Mutating an antibody Fv against a HemN C-terminal domain-containing protein from Chloroflexota

Target sequence: MNEKIGPELQLSETVILGLRLSEGIEAVEIQRRFGIDLLRQYRQQVAEAVSLGLLECAGSRIRLTRKGRLLGNEVFWRFLPE

Starting Fv, numbered sequentially along each of its chains, VH and VL: VH: QVQLQQSGAELVKPGASVKLSCKASGYTFTSLFSYWVKQRPGQGLEWIGEIFISFEYTNFNEKFKSKATLTVDKSSSTAYMQLSSLTSEDSAVYYCTRYGRRVYWGQGTLVTVSA VL: DIQMTQSPASLSVSVGETVTITCRASENIYNSVAWYQQKQGKSPQLLVYAADNLEDGVPSRFSGSGSGTQYSLKINSLQSEDFGSYYCQHSSVDTATFGGGTKLEIK

Co-folded model of the target and the binder:
Amino acid sequence: MNEKIGPELQLSETVILGLRLSEGIEAVEIQRRFGIDLLRQYRQQVAEAVSLGLLECAGSRIRLTRKGRLLGNEVFWRFLPE
Amino acid sequence: QVQLQQSGAELVKPGASVKLSCKASGYTFTSLFSYWVKQRPGQGLEWIGEIFISFEYTNFNEKFKSKATLTVDKSSSTAYMQLSSLTSEDSAVYYCTRYGRRVYWGQGTLVTVSA
Amino acid sequence: DIQMTQSPASLSVSVGETVTITCRASENIYNSVAWYQQKQGKSPQLLVYAADNLEDGVPSRFSGSGSGTQYSLKINSLQSEDFGSYYCQHSSVDTATFGGGTKLEIK
Repeated sequence: MNEKIGPELQLSETVILGLRLSEGIEAVEIQRRFGIDLLRQYRQQVAEAVSLGLLECAGSRIRLTRKGRLLGNEVFWRFLPE
Repeated sequence: QVQLQQSGAELVKPGASVKLSCKASGYTFTSLFSYWVKQRPGQGLEWIGEIFISFEYTNFNEKFKSKATLTVDKSSSTAYMQLSSLTSEDSAVYYCTRYGRRVYWGQGTLVTVSA
Repeated sequence: DIQMTQSPASLSVSVGETVTITCRASENIYNSVAWYQQKQGKSPQLLVYAADNLEDGVPSRFSGSGSGTQYSLKINSLQSEDFGSYYCQHSSVDTATFGGGTKLEIK
């Protein structure tokens, strides 16, 4: 049986794939594609990951730090639906 | 729970290709990646590469980049690994996994390369 | 790429003894270490994740520890079902690496 991917999971997968790339994610591009303010939607998750040294933000761009790349799963599960 | 069923043992000739399958049953969206592991008789575990299931994005151990190809059929929840240009050094058990928040392992598929 | 150096390669011990297996990472990996048990003829089974978290269903005689580049798996009061092979593993967004393994044999 095929399971259809809902909008919430599509966003999570896009964020996770984008963070695996060295360029990271542009929140402006997520707004364009999904109609969602990424930094508002995931405010707590991003703030926690930044405080732990796993993500860095430069304006609207979010990317993994070196530490974050070594700890990928610790960052990624923060963005999965419950 | 998620269960992974791998295809049966393969006996193949040198120079041929083989395509191994790994079907997931038991539903979970939190298993985002599948990776494959090689184990030669009496030897340790080697990571071959991984595929991000929804986008077929792949990432490989450099040792296996020209040996292995990973694909997914999402409609059947099945991941595939094709091994090309087989030699006796490819004789091994190959395990598949699915991972995200948790990790699940298949039972292994024995590939024997024999003239 | 991160390299994982596991020791010892094999160990011959008796039931009831305490065993420690170590892995050294080539750089700080921030506790991103899993430990697996593989019994002969079976797929690997997760014991410990994130250096010191015991997987559900794993007996409390197993424990993981370490930080930085040095990590250990400890088995207290070894049981007959604990013999087999053990592997550490590190996974990043770029690669996964297993240690060379430790074969634990009955003395």

All structures and outcomes here come from computational prediction, and real binding may differ.

Trial 1. The starting Fv is the reference. VH F52 and F55 pack on target E13 and L17, and VH S54 hydrogen-bonds to E13. Does VH F52D+S54A+F55I strengthen or weaken the complex?

Result: It is predicted to weaken it greatly. No reliable binding pose emerges. Losing the hydrogen bond and placing an acid near target E13 could both contribute.

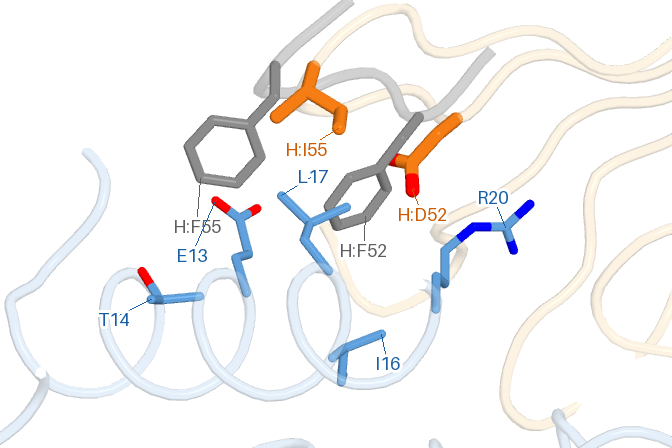
VH F52D+F55I near target E13 and L17, with old side chains gray, new ones orange and target residues blue. Each close-up shows one of several predicted models, with close polar atoms joined by dashes; the text follows the consensus of the predictions, so the two can differ.

Trial 2. VL S32 hydrogen-bonds to the backbone of target L70. Weaker or stronger: the binder with VL S32N?

Result: Stronger in the prediction, so this becomes the reference. Asparagine keeps that bond, adds one to the target L71 backbone and packs on L71, probably because its amide reaches farther.

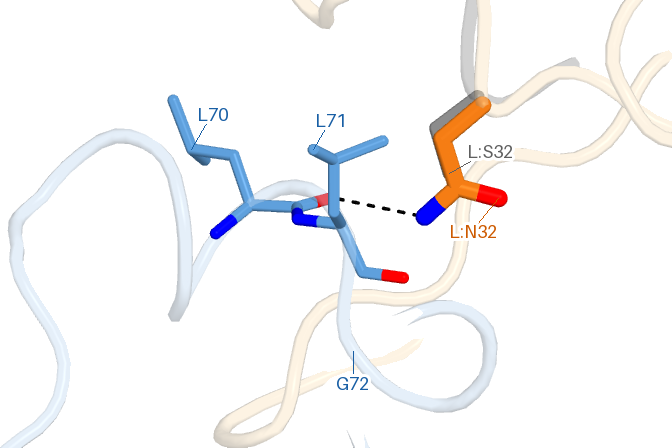
VL S32N beside target L70, L71 and G72.

Trial 3. VH F29 packs on target L9 and P81, while VL S91 grazes target L70 and G72. Is VH F29R + VL S91M tolerated without loss of affinity?

Result: Yes, predicted affinity even improves, and both mutations are kept. Neither new side chain does more than brush the target, and VL N32 loses its bond to target L71, so the contacts do not explain the gain.

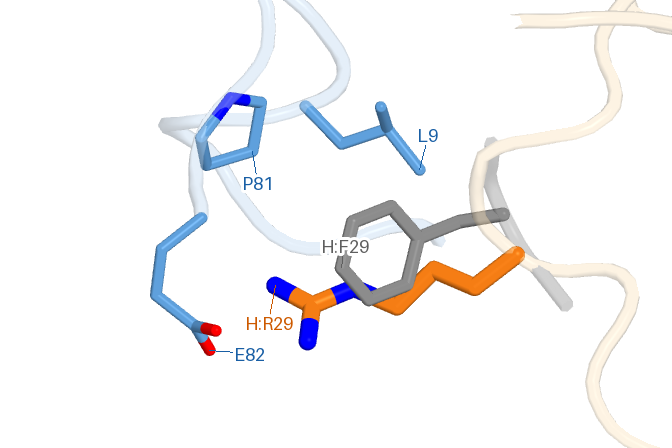
VH F29R near target L9, P81 and E82.

Trial 4. VH L32 packs on target E13 and L80, and VH G100 has no stable contact. How does VH L32Y+G100N affect recognition of the target?

Result: Predicted recognition suffers. The tyrosine finds no lasting contact, and the asparagine only skims target N73 and W77. Lost leucine packing may be the cost.

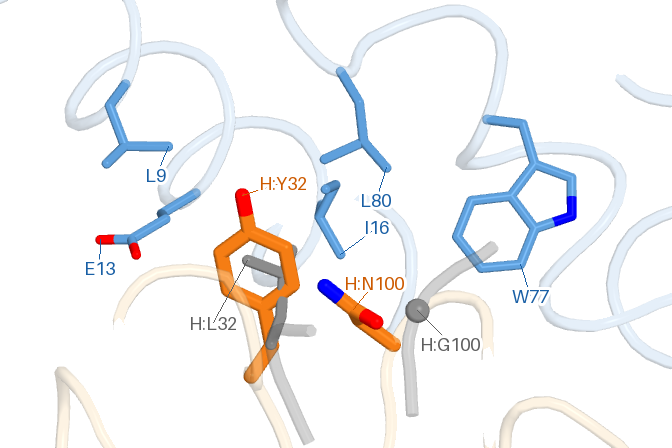
VH L32Y+G100N near target E13, W77 and L80.

Trial 5. VH L32 rests on target E13 and L80, and VH S54 bonds to E13. What does VH L32Y+S54R do to affinity?

Result: It reduces predicted affinity. The tyrosine adds packing on target I16 and the arginine forms a salt bridge with E13, but VH F52 leaves I16 and VH F55 leaves E13. The larger side chains may displace their neighbours.

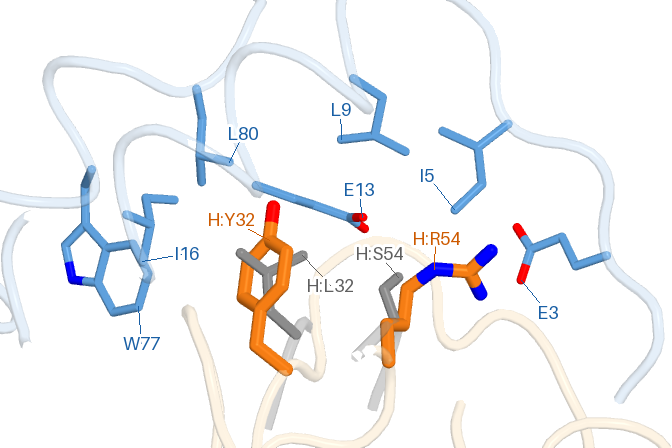
VH L32Y+S54R near target I5, E13, I16 and L80.

Trial 6. VH G100 holds no steady contact, and VL D94 forms a salt bridge with target R69. Does VH G100W + VL D94Y strengthen or weaken the complex?

Result: The modelled complex is much weaker. The tryptophan packs on target N73, F76, W77 and L80, and the tyrosine on R20 and R69. This packing apparently cannot offset the lost salt bridge, possible crowding, or both.

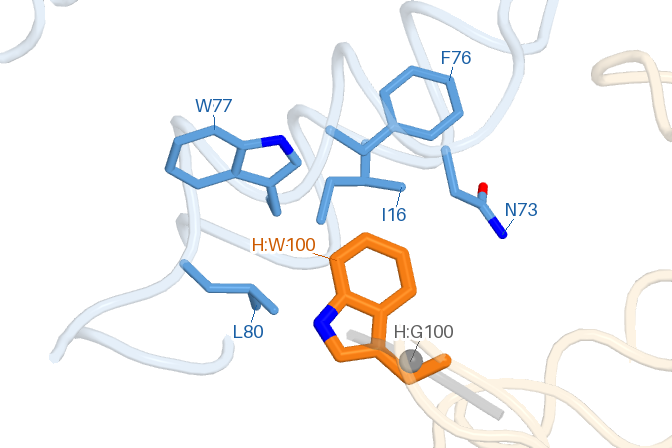
VH G100W near target N73, F76, W77 and L80.

Trial 7. VH T30 grazes target L80 and P81, VH L32 packs on E13 and L80, and VH F33 on R20. Weaker or stronger: the binder with VH T30V+L32P+F33M?

Result: Weaker, as computed. Proline keeps the leucine's partners, but valine and methionine touch the target only lightly. The proline may also strain CDR-H1.

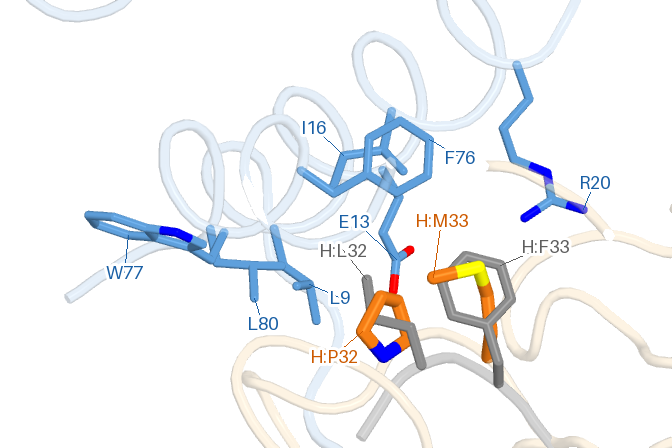
VH L32P+F33M near target E13, R20, F76 and L80.

Trial 8. VH L32 still lies against target E13 and L80. Is VH L32Y alone tolerated without loss of affinity?

Result: No, predicted affinity falls. Tyrosine keeps both partners and adds target L9, so the contacts offer no explanation. The ring may fit poorly among its present neighbours.

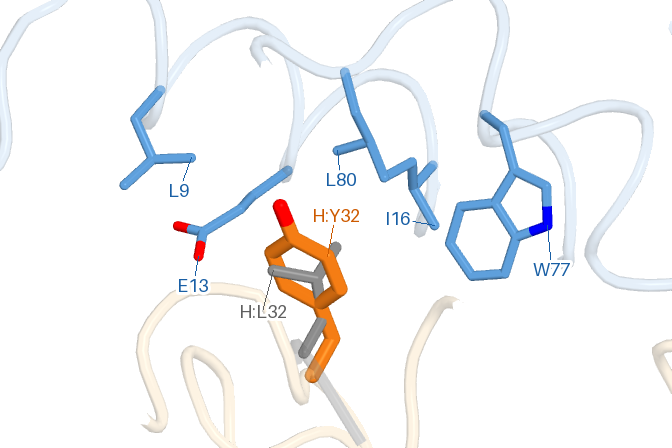
VH L32Y near target L9, E13 and L80.

Trial 9. VH S54 bonds to target E13, and VH F55 packs on E13, T14 and L17. How does VH S54R+F55M affect recognition?

Result: Predicted recognition improves, making this the reference. Arginine forms salt bridges with target E3 and E13 and packs on I5, while methionine retains L17. Positive charge plausibly suits this acidic patch, though neither mutation is tested alone.

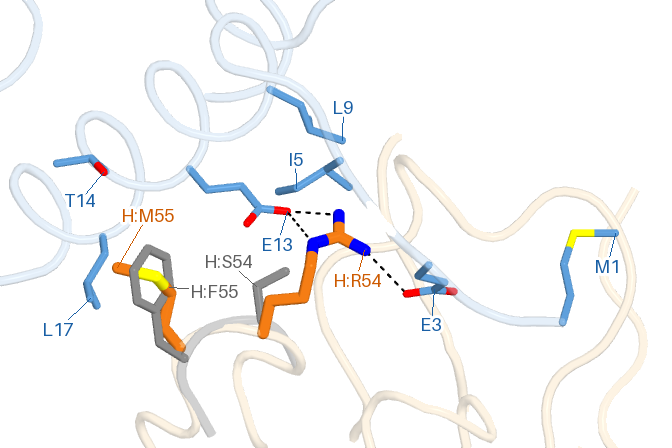
VH S54R+F55M near target E3, I5, E13 and L17.

Trial 10. VH R98 has no stable contact. VL V93 packs on target L64, R69, G72 and F76, and its backbone bonds to R20 and R69. What does VH R98N + VL V93Q do to affinity?

Result: Predicted affinity drops sharply, with no trustworthy pose. Glutamine may be too long and polar for the valine's niche, although losing the arginine could matter too.

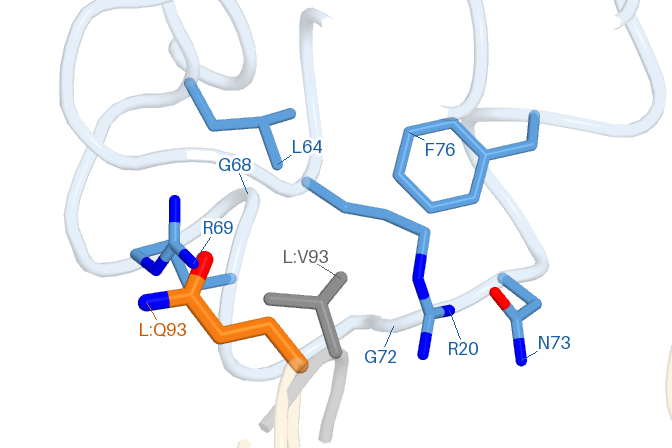
VL V93Q laid onto the earlier pose, near target R20, L64, R69 and F76.

Trial 11. In the updated reference, VH L32 again contacts target E13 and L80. Does VH L32Y strengthen or weaken this complex?

Result: It weakens the predicted complex. Tyrosine trades target E13 for I16, and VH F33 and Y99 both lose target W77, suggesting that the ring disturbs nearby packing.

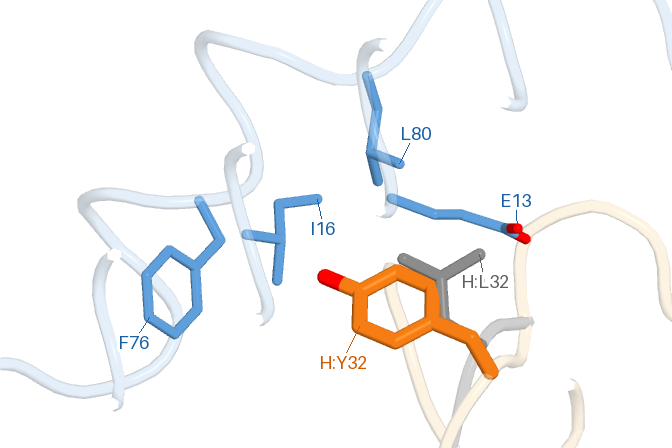
VH L32Y near target E13, I16 and L80.

Trial 12. VH R54 pairs with target E3 and E13, and VL V93 nestles by target L64 and F76. Weaker or stronger: the binder with VH R54N + VL V93D?

Result: Far weaker in the prediction. The pose changes, with asparagine losing touch and aspartate pairing with target R66. Removing the arginine's bridges and charging a hydrophobic site are both likely costs.

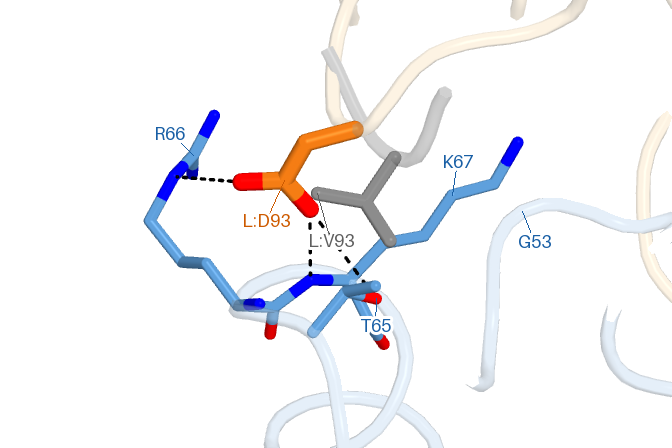
VL V93D near target R66 and K67, with the old binder laid onto the new pose.

Trial 13. VH Y57 packs on target L17 and L21, VL S92 on L70, and VL V93 on L64, R69, G72 and F76. Is VH Y57I + VL S92E+V93L tolerated without loss of affinity?

Result: No, much of the predicted affinity is lost. Glutamate gains a salt bridge with target R66 and leucine keeps the backbone bonds, but isoleucine misses L21, and VH M52's position, still F52 here, loses I16. With VH M55 also leaving L17, looser packing on that helix may be responsible.

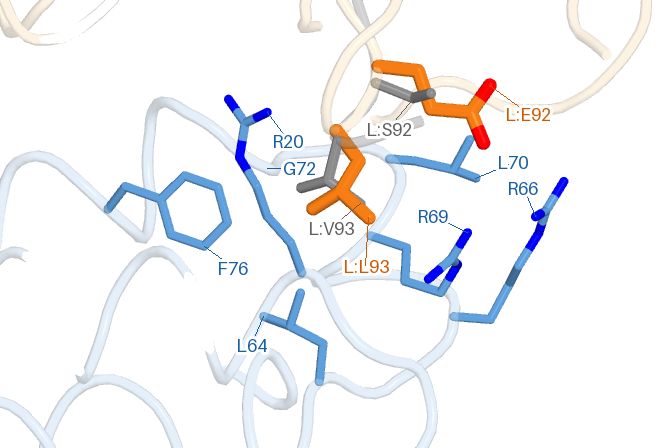
VL S92E+V93L near target R20, R66, L70 and F76.

Trial 14. VL N31 makes no lasting target contact. How does VL N31S affect recognition?

Result: Predicted recognition looks essentially the same, and the reference stays. Serine also stays clear of the target, which probably explains the indifference.

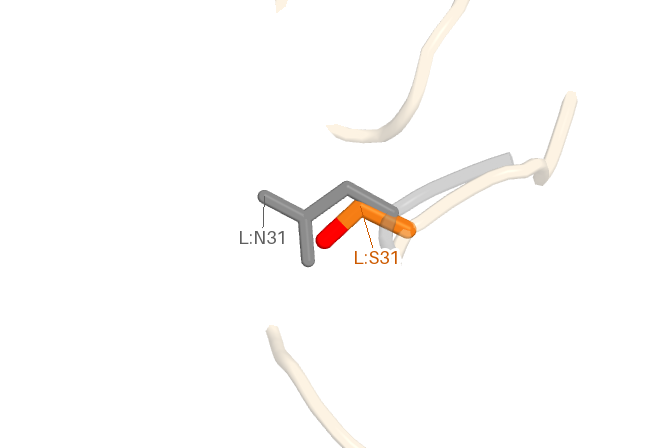
VL N31S, with no target residue close enough to draw.

Trial 15. VH L32 packs on target E13 and L80, and VH G100 now brushes W77. What does VH L32Y+G100N do to this reference's affinity?

Result: It lowers predicted affinity. Asparagine packs on target W77, but tyrosine disengages, and VH T30, F33 and F52 all lose packing. Crowding is a plausible cause.

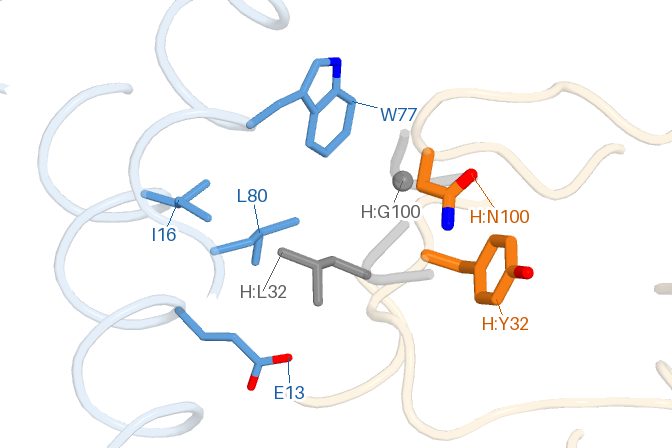
VH L32Y+G100N near target E13, I16, W77 and L80.

Trial 16. VH L32 touches target E13 and L80, VH F33 touches R20 and W77, and VH F52 touches E13, I16 and L17. Does VH L32Y+F33L+F52M strengthen or weaken the complex?

Result: It strengthens the predicted complex and becomes the reference. Tyrosine packs on target E13, I16 and L80 and hydrogen-bonds to N73. Methionine holds I16 and L17, while leucine just grazes R20. Since VH L32Y alone does harm, replacing the neighbouring rings probably gives it room.

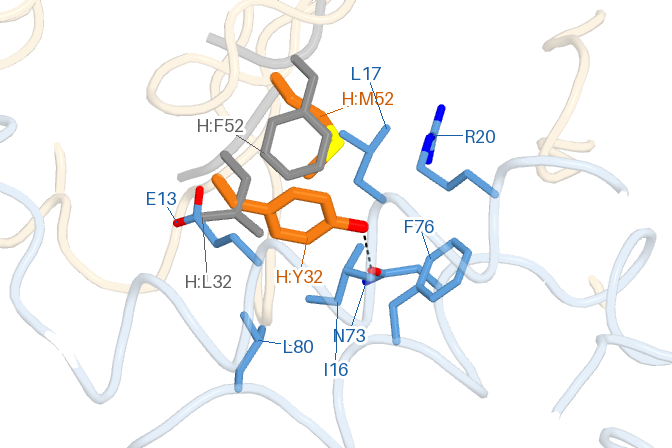
VH L32Y+F52M near target I16, L17, N73 and L80.

Trial 17. VH R101 bonds to the backbone of target L80 and P81, and VL V93 packs on target R20, R69 and F76. Weaker or stronger: the binder with VH R101I + VL V93D?

Result: Predicted to be much weaker. The pose shifts, leaving isoleucine on target W77 and aspartate by T65 and R66. Both VL V93D variants move the binder, suggesting that this site disfavors an acid.

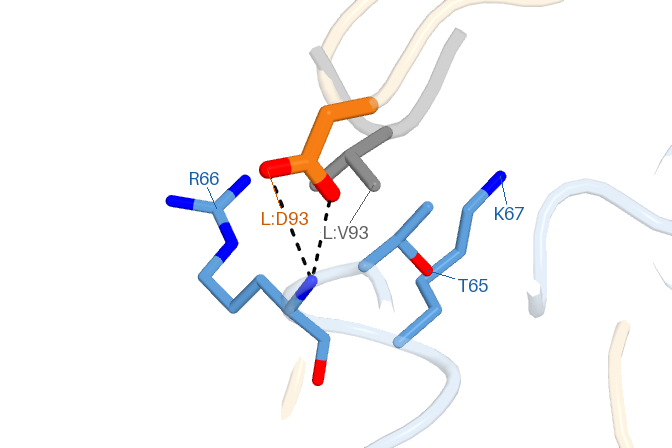
VL V93D near target T65 and R66, with the old binder laid onto the new pose.

Trial 18. VH T30 packs on target L80 and P81, and VL H90 on target L70. Is VH T30K + VL H90R tolerated without loss of affinity?

Result: No, predicted affinity declines. Lysine forms a salt bridge with target E82, but the new arginine makes no stable contact and VH R101 releases L80. The bridge seems not to repay the lost packing.

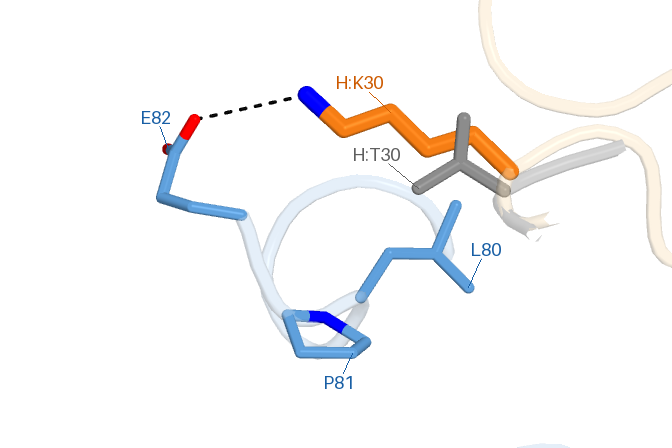
VH T30K near target L80, P81 and E82.

The best design is the reference from trial 16, predicted to bind far better than the start. It carries VH F29R+L32Y+F33L+F52M+S54R+F55M and VL S32N+S91M.

Its sequence: VH: QVQLQQSGAELVKPGASVKLSCKASGYTRTSYLSYWVKQRPGQGLEWIGEIMIRMEYTNFNEKFKSKATLTVDKSSSTAYMQLSSLTSEDSAVYYCTRYGRRVYWGQGTLVTVSA VL: DIQMTQSPASLSVSVGETVTITCRASENIYNNVAWYQQKQGKSPQLLVYAADNLEDGVPSRFSGSGSGTQYSLKINSLQSEDFGSYYCQHMSVDTATFGGGTKLEIK

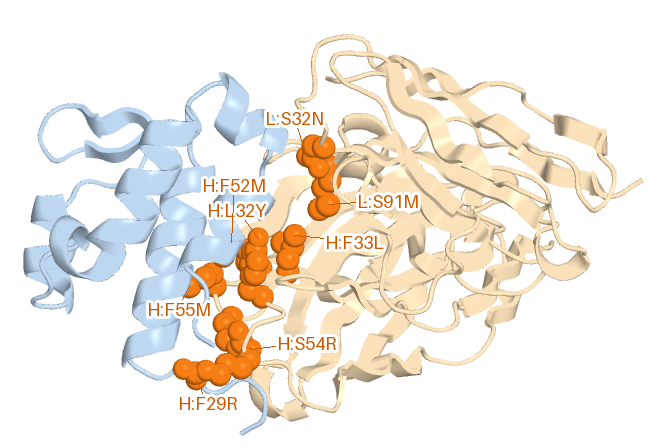
The final complex, with the target pale blue, the binder pale orange and mutated side chains as orange spheres.

The predictions favor charges that complement the target: VH R54 for E3 and E13, VH R29 for E8, VH E50 for R20, and VL E27 and D94 for R66 and R69. They favor hydrophobic packing on target I16, L17 and L21 from VH M52, M55 and Y57, and tyrosine at VH 32 only alongside the slimmer L33 and M52. Target L70 and L71 suit packing from VL Y30 and an amide at VL 32, while VH R101 bonds to the backbone of target L80 and P81.

A compact hydrophobic residue appears best at VL 93, beside target R69 and F76. Every variant replacing that valine fares far worse in the predictions, though always with other mutations present. On similarly shared evidence, the predictions disfavor an acid at VH 52, enlarging VH G100, and giving up established packing for a new salt bridge.